The target is a virion structural protein with this sequence: MAVQTVYSRYMGEALDGMKADMEAYNTVSKLNKSDAVIPFGVAVFTDGDDGMAVASADSTAAEFIGITMRELTRAYTDAQIAGGIGALPARDNAVMTMGVIWVSPVVAVAKDDPVYVVKESGLFTNVAGTDNILISNAKFVSTAVAGARAKISLVIGG

The starting design is a 63-residue minibinder: SKKNREREQELKKEIKQVKKQIKELEEKVNNGGASEDDYQRLFILKRMLRALKRMLRRVRKAQ

Co-folded model of the target and the binder:
């Protein structure tokens, strides 16, 4: 009973920022430096010594940290639910640096497509462009239509 | 160009699909039937809509 409940949250519910398999992964804890909640399943970049933010116009691939991860054990108040479930401002938040994670790409993607981060939003595409940052250590590992959820694999390195 | 027009049409289609999903979730919220997961989904979809609209504006300016 309890084991099925845990697997249902990981395997049956494809929510943005959820770990997408039972394999090994790495996380770091980063302070959300912005005034806003960063949604789960969104790319974050270095902001100061121990902080993070979504990519700005000036962000580079070298500043990429990982993807905001939804922790199953965190409780949210009604006000937080209404204001946006995600990485809370002025708090430390889990960021996946290696592993497989659910995200919502802004375009249709296919398995093995390259991963680009769209500046300002922190969302993902498979198309190069001046406003898109290539994440060389990432690949899409599932196929999805635009607005559906897909899996990204992050590997160590970069 | 022909490639830019095709991309513009794809972005319009994607925006329409995202708006439909947002409308469906907002109806669940208004009816009191939305779960935590529905609120999280709505939050990311609204961010996606803003990003898609920005992308569309950039494609139109490039023409």
């Amino acid at each position: 009973m309890a084991v099925q409940t845990v697997y249902s949250r990981y395997m049956g519910e494809a929510l943005d920022g959820m770990k997408a398999d039972m394999e090994a992964y790495n996380t770091v804890s980063k302070l959300n430096k912005s005034d806003a909640v960063i949604p789960f399943g969104v790319a974050v970049f270095t902001d100061g010594d121990d902080g993070m933010a979504v990519a700005s116009a000036d962000s580079t691939a070298a500043e990429f940290i990982g993807i905001t991860m939804r922790e199953l054990t965190r409780a949210y108040t009604d006000a937080q639910i209404a204001g946006g479930i995600g990485a809370l401002p002025a708090r430390d938040n889990a960021v996946m640096t290696m592993g497989v994670i659910w995200v919502s790409p802004v375009v249709a993607v296919a398995k093995d497509d390259p991963v680009y981060v769209v500046k300002e939003s922190g969302l993902f595409t498979n198309v190069a462009g001046t406003d898109n940052i290539l994440i060389s250590n990432a690949k899409f590992v599932s196929t999805a239509v635009a607005g559906a959820r897909a899996k990204i694999s992050l590997v160590i390195g970069g | 160009s022909k490639k830019n027009r095709e991309r513009e049409q794809e972005l319009k289609k994607e925006i329409k699909q995202v708006k439909k999903q947002i409308k469906e979730l907002e109806e669940k919220v208004n009816n009191g039937g939305a779960s935590e997961d529905d609120y999280q989904r709505l939050f990311i979809l609204k961010r996606m809509l803003r990003a898609l609209k920005r992308m569309l504006r950039r494609v139109r300016k490039a023409q």

The site is mostly loops, where nonpolar target residues such as Pro39, Ile85, Val106 and Leu123 lie among charged ones such as Asp16, Arg70 and Asp131. The binder's second helix makes most of the starting contacts. All structures and binding changes here are computed, and none has been checked by experiment. Each trial makes its swaps on the best binder so far, the incumbent.

Trial 1, Glu36Met + Ile44Met, badly underperforms the starting design in silico. Met36 gives up a salt bridge to target Arg70 and trades contact with Ile81 for Tyr76. Met44 keeps isoleucine's partners and adds target Val42, while binder Gln40 loses a backbone hydrogen bond. The lost polar contacts may matter, but neither swap is isolated.

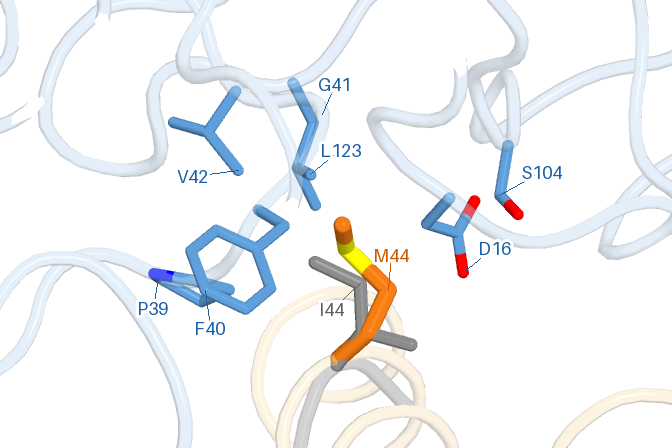
Ile44Met near target Asp16, Pro39, Val42 and Leu123, with the old side chain gray, the new one orange and target residues blue. In every panel, a dashed line is a polar contact in that particular model; only those that persist from model to model count as bonds in the text.

Trial 2, Ile44Met + Arg47Tyr, is predicted to improve binding. Met44 touches the same target residues as isoleucine. Tyr47 preserves arginine's contacts with target Pro39 and Ser121, including a backbone hydrogen bond to the latter, and also reaches Leu123. A broad ring plausibly suits this largely nonpolar patch better than a charged chain. Both swaps enter the incumbent.

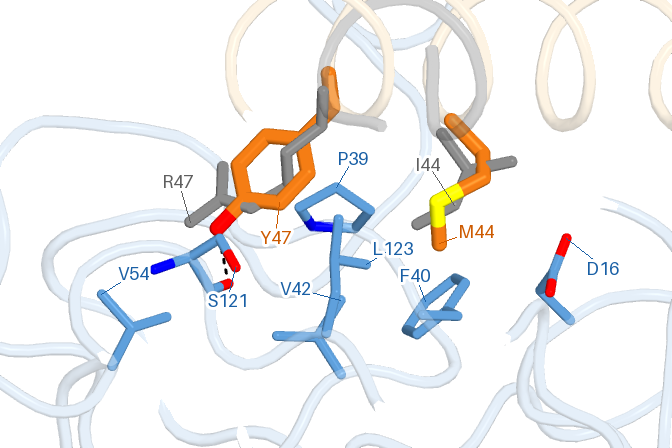
Arg47Tyr and Ile44Met beside target Asp16, Pro39, Ser121 and Leu123.

In trial 3, Tyr47Ile + Met48Ser, the predicted effect is strongly negative. Ile47 loses target Pro39 and the hydrogen bond to Ser121. Where Met48 lay against target Ser104, Leu123 and Gly147, serine touches only Val106. Shrinking both neighbors probably leaves the middle of the interface underfilled.

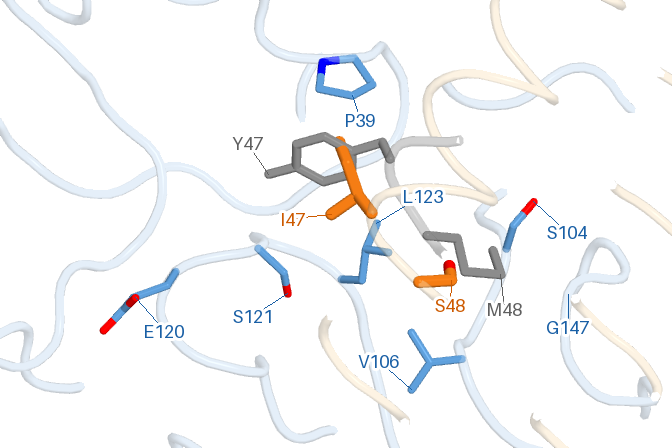
Tyr47Ile and Met48Ser with target Pro39, Val106, Ser121 and Leu123.

Trial 4, Tyr47Leu + Arg58Leu, also falls far short in silico. Of tyrosine's partners on the target, Leu47 retains only Pro39, suggesting that being hydrophobic is not enough here. Leu58 still touches target Asp131 but cannot form a salt bridge, a role binder Arg54 picks up.

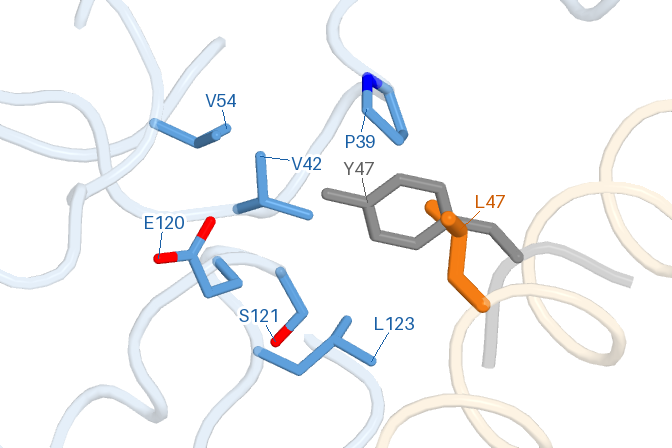
Tyr47Leu among target Pro39, Ser121 and Leu123.

Trial 5, Tyr47Trp + Met48Tyr, leaves predicted binding about the same. Trp47 keeps the hydrogen bond to target Ser121 and spreads over Ile38, Pro39 and Val54, while Tyr48 meets Val106 and Leu123. The large rings seem to be accommodated, although the binder shifts position. The incumbent stays.

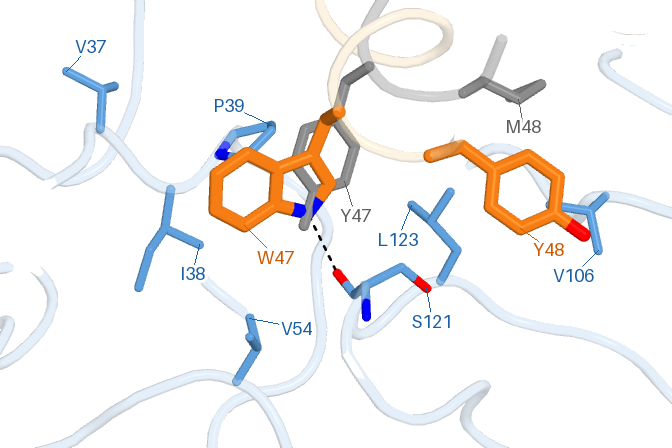
Tyr47Trp and Met48Tyr against target Pro39, Val54, Val106, Ser121 and Leu123.

For trial 6, Glu36Asn + Ala51Glu, the predicted effect is neutral. Asn36 drops the salt bridge to target Arg70. Alanine only grazed target Ser121 and Leu123, whereas the longer Glu51 rests on both and hydrogen-bonds to the serine. Either gain offsets loss, or that salt bridge matters little.

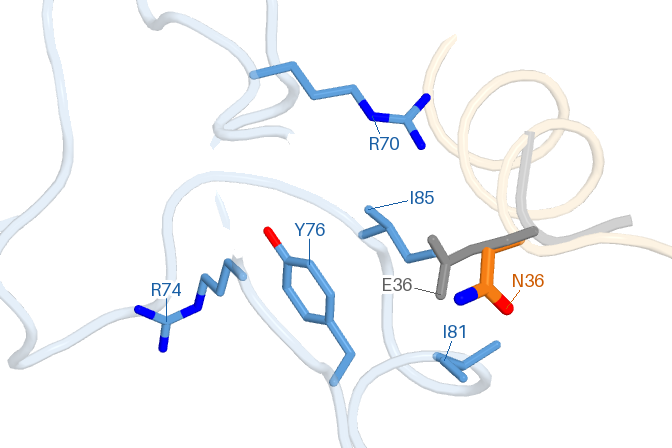
Glu36Asn near target Arg70, Tyr76, Ile81 and Ile85.

Trial 7, Asp37Asn + Phe43Trp, underperforms in silico. Asn37 removes a like-charge pairing with target Glu13 but turns a salt bridge with Arg70 into a hydrogen bond. Trp43 gains target Gly83 while losing Val37 and Ile85, so the bigger ring may fit this spot less well.

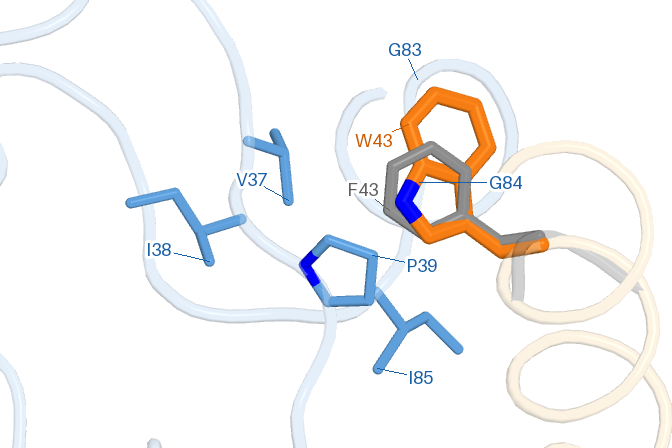
Phe43Trp with target Val37, Pro39, Gly83, Gly84 and Ile85.

Trial 8, Glu14Ser + Gln21Met, outperforms the incumbent in silico. Both swaps are on the first helix. Glu14 rested on target Ala146, while the short Ser14 hydrogen-bonds to the backbone of Val106. Gln21 had no lasting contact, and Met21 settles against target Gly147, whose lack of a side chain leaves room. Either could account for the gain, and both carry forward.

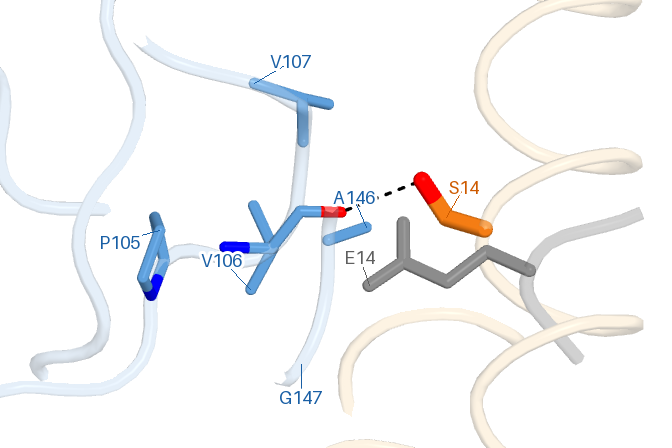
Glu14Ser beside target Val106, Val107 and Ala146.

Trial 9, Arg41Asp + Phe43Tyr, makes little predicted difference. Asp41 turns a like-charge encounter with target Arg149 into a salt bridge, but loses a backbone hydrogen bond to Gly147 and sits near the negative Asp16. Tyr43 keeps most of phenylalanine's contacts, exchanging target Ile85 for a hydrogen bond to the Val37 backbone. Neither swap is kept.

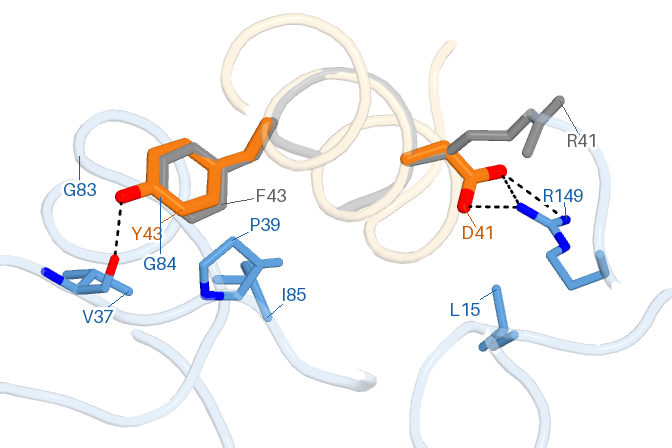
Phe43Tyr and Arg41Asp with target Val37, Pro39, Gly84 and Arg149.

Trial 10, Ser14Lys + Arg41Tyr, is predicted to impair binding severely. Lys14 forfeits the hydrogen bond to target Val106 and leans on Ala146 instead. Tyr41 still touches target Arg149 but loses the bond to Gly147, with no salt bridge in return. Losing both backbone bonds may loosen this edge of the interface.

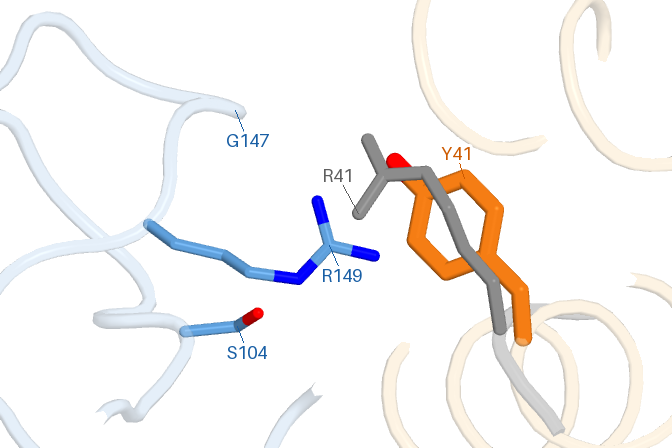
Arg41Tyr near target Ser104, Gly147 and Arg149.

Trial 11, Arg41Asp + Arg58Lys, performs on a par with the incumbent in silico. Asp41 again pairs with target Arg149 at the price of approaching Asp16, so either charge may face a compromise here. Lys58 holds the salt bridge to target Asp131 but not arginine's second one, to Glu120. The incumbent stands.

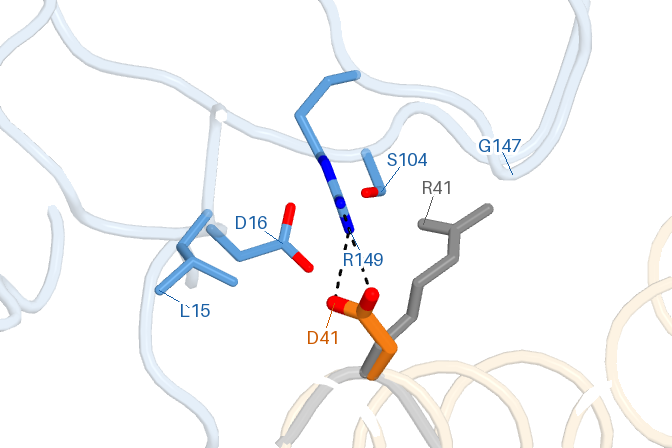
Arg41Asp with target Asp16, Gly147 and Arg149.

Trial 12, Phe43Trp + Tyr47Gln, has a large negative predicted effect. Trp43 loses target Ile85, though it adds a backbone hydrogen bond to Gly83. Gln47 merely brushes target Leu123 and abandons Pro39 and Ser121. That vacated patch is the likelier cause, although the two swaps cannot be separated.

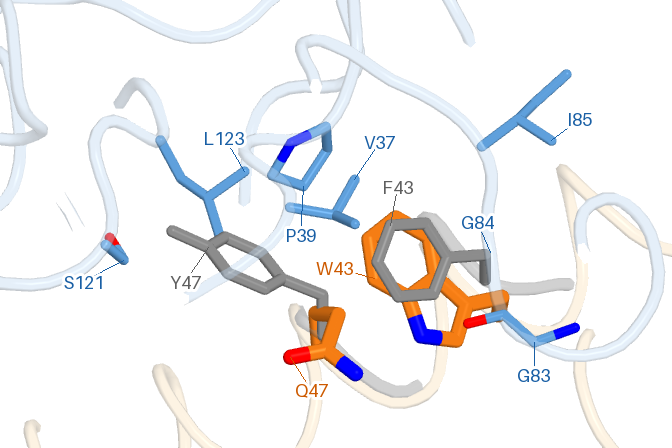
Phe43Trp and Tyr47Gln near target Pro39, Gly83, Ser121 and Leu123.

With trial 13, Glu36Met + Gln40Glu, predicted binding holds level. Met36 again surrenders the salt bridge to target Arg70, but Glu40 forms its own and hydrogen-bonds to Tyr76, in place of glutamine's bonds to Arg70 and the Asp16 backbone. The acid has in effect moved one helical turn, which may explain why Met36 is tolerated here.

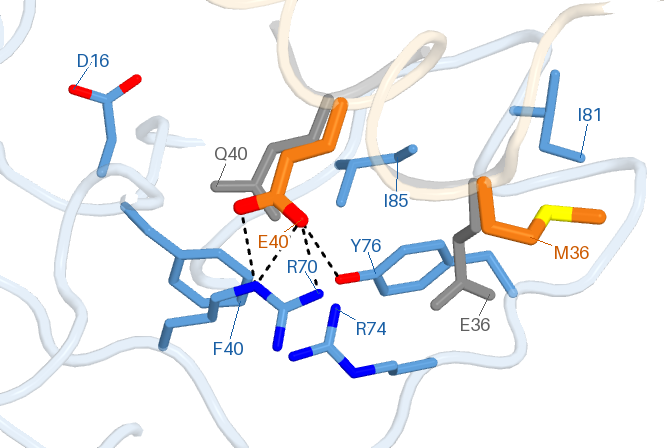
Gln40Glu and Glu36Met around target Arg70, Tyr76, Ile81 and Ile85.

Trial 14, Gln40Arg + Arg58Tyr, is predicted to impair binding. Arg40 loses both of glutamine's hydrogen bonds and puts a positive charge beside target Arg70, whose salt bridge with binder Glu36 disappears. Tyr58 replaces salt bridges to target Glu120 and Asp131 with a hydrogen bond and simple contact. Poorer charge matching at both ends is a reasonable explanation.

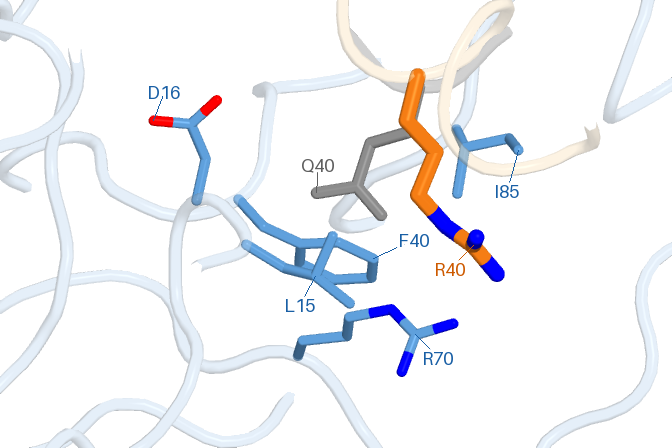
Gln40Arg next to target Asp16, Arg70 and Ile85.

Trial 15, Asp37His + Arg54Tyr, roughly ties the incumbent in silico. His37 gives up the salt bridge to target Arg70 but hydrogen-bonds to Glu13, which aspartate presumably repelled. Tyr54 lies against target Glu120, which arginine hardly reached. These trades appear to balance.

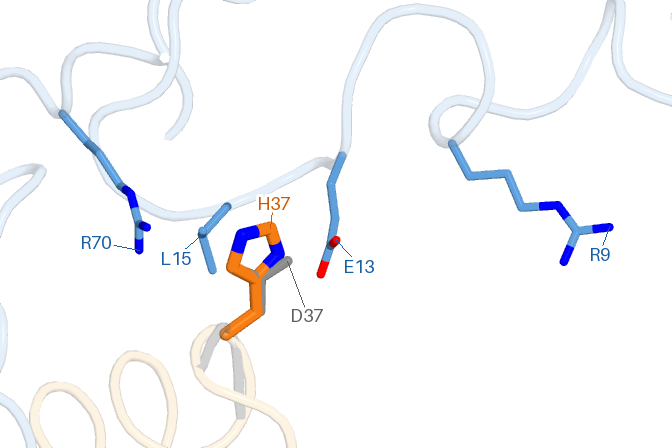
Asp37His among target Glu13, Leu15 and Arg70.

Trial 16, Phe43Glu + Tyr47Glu, underperforms by a wide margin in silico. Glu43 makes no stable contact, and Glu47 only skims target Leu123. Both rings had covered target Pro39, and acids, which are costly to remove from water, probably make poor substitutes on such a nonpolar surface.

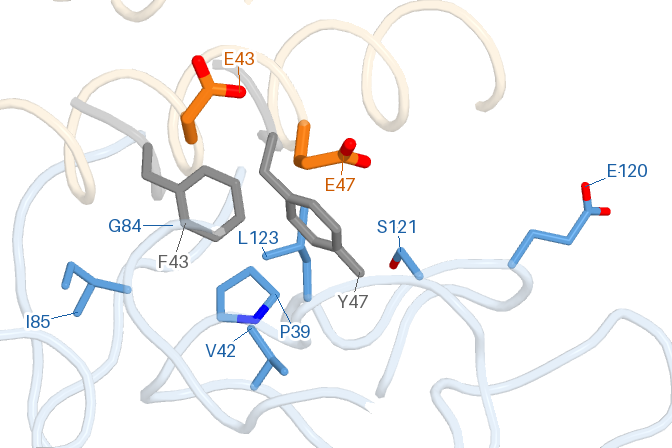
Tyr47Glu and Phe43Glu with target Pro39, Ile85, Ser121 and Leu123.

In trial 17, Phe43Val + Tyr47Phe, the predicted effect is negative. The short Val43 retains only target Gly84, losing Val37, Pro39 and Ile85. Phe47 keeps tyrosine's packing but, lacking a hydroxyl, loses the bond to target Ser121. Either loss could be responsible.

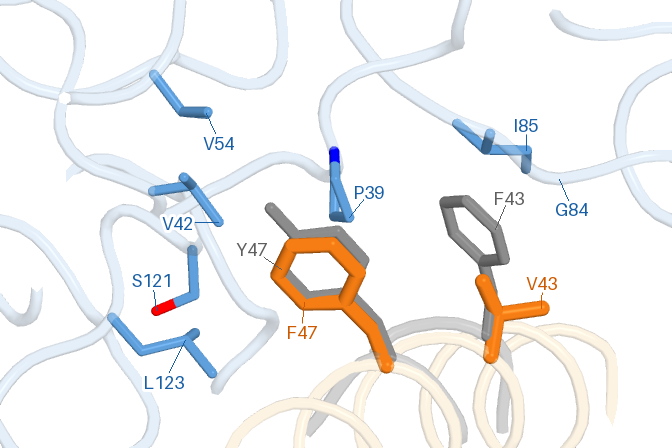
Tyr47Phe and Phe43Val with target Pro39, Gly84, Ser121 and Leu123.

Trial 18, Tyr39Met + Met44Leu, brings no clear change in predicted binding. Met39 touches target Ile81 just as tyrosine did. Leu44 holds on to target Asp16 and Pro39 but not Leu123. Both positions seem to allow some variety in nonpolar shape, and the incumbent remains.

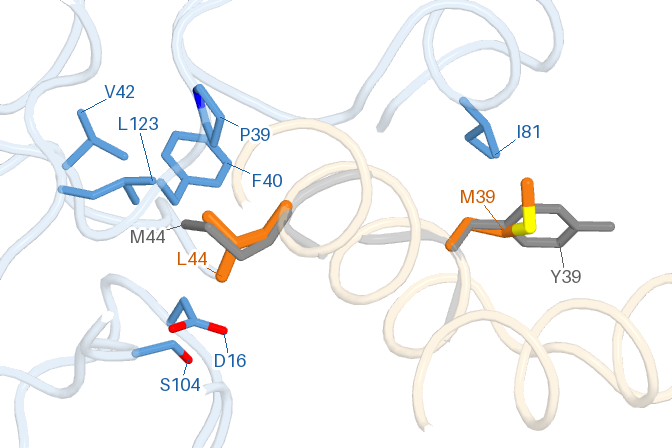
Met44Leu and Tyr39Met near target Asp16, Pro39, Ile81 and Leu123.

The best design overall comes from trial 8 and carries Glu14Ser + Gln21Met + Ile44Met + Arg47Tyr. It far outperforms the starting design in silico, with a confidently predicted interface: SKKNREREQELKKSIKQVKKMIKELEEKVNNGGASEDDYQRLFMLKYMLRALKRMLRRVRKAQ

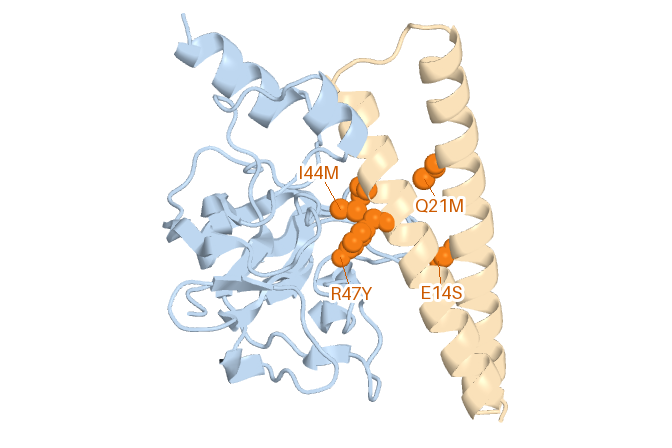
The final complex, with the target pale blue, the binder pale orange and the side chains that differ from the start as orange spheres.

For this target, the predictions favor two aromatic rings around its Pro39: phenylalanine, or perhaps tyrosine, at binder position 43, and at 47 a ring that can hydrogen-bond to the target's Ser121 backbone, with tyrosine the best supported. Beside them, binder positions 44 and 48 suit sizable nonpolar side chains such as methionine, covering target Leu123 and its neighbors. On the first helix, the favored pair is Ser14, bonding to the target's Val106 backbone, and Met21 against its Gly147.

At the edges, the predictions favor an acid near target Arg70, from binder position 36, 37 or 40, and a base at 58 facing target Asp131. Position 41 appears to accept arginine or aspartate. Since swaps came in pairs, the warnings are inferences too: avoid aliphatic, acidic or amide side chains at 47, valine, glutamate or tryptophan at 43, serine at 48, arginine at 40, and the pairing of Lys14 with Tyr41.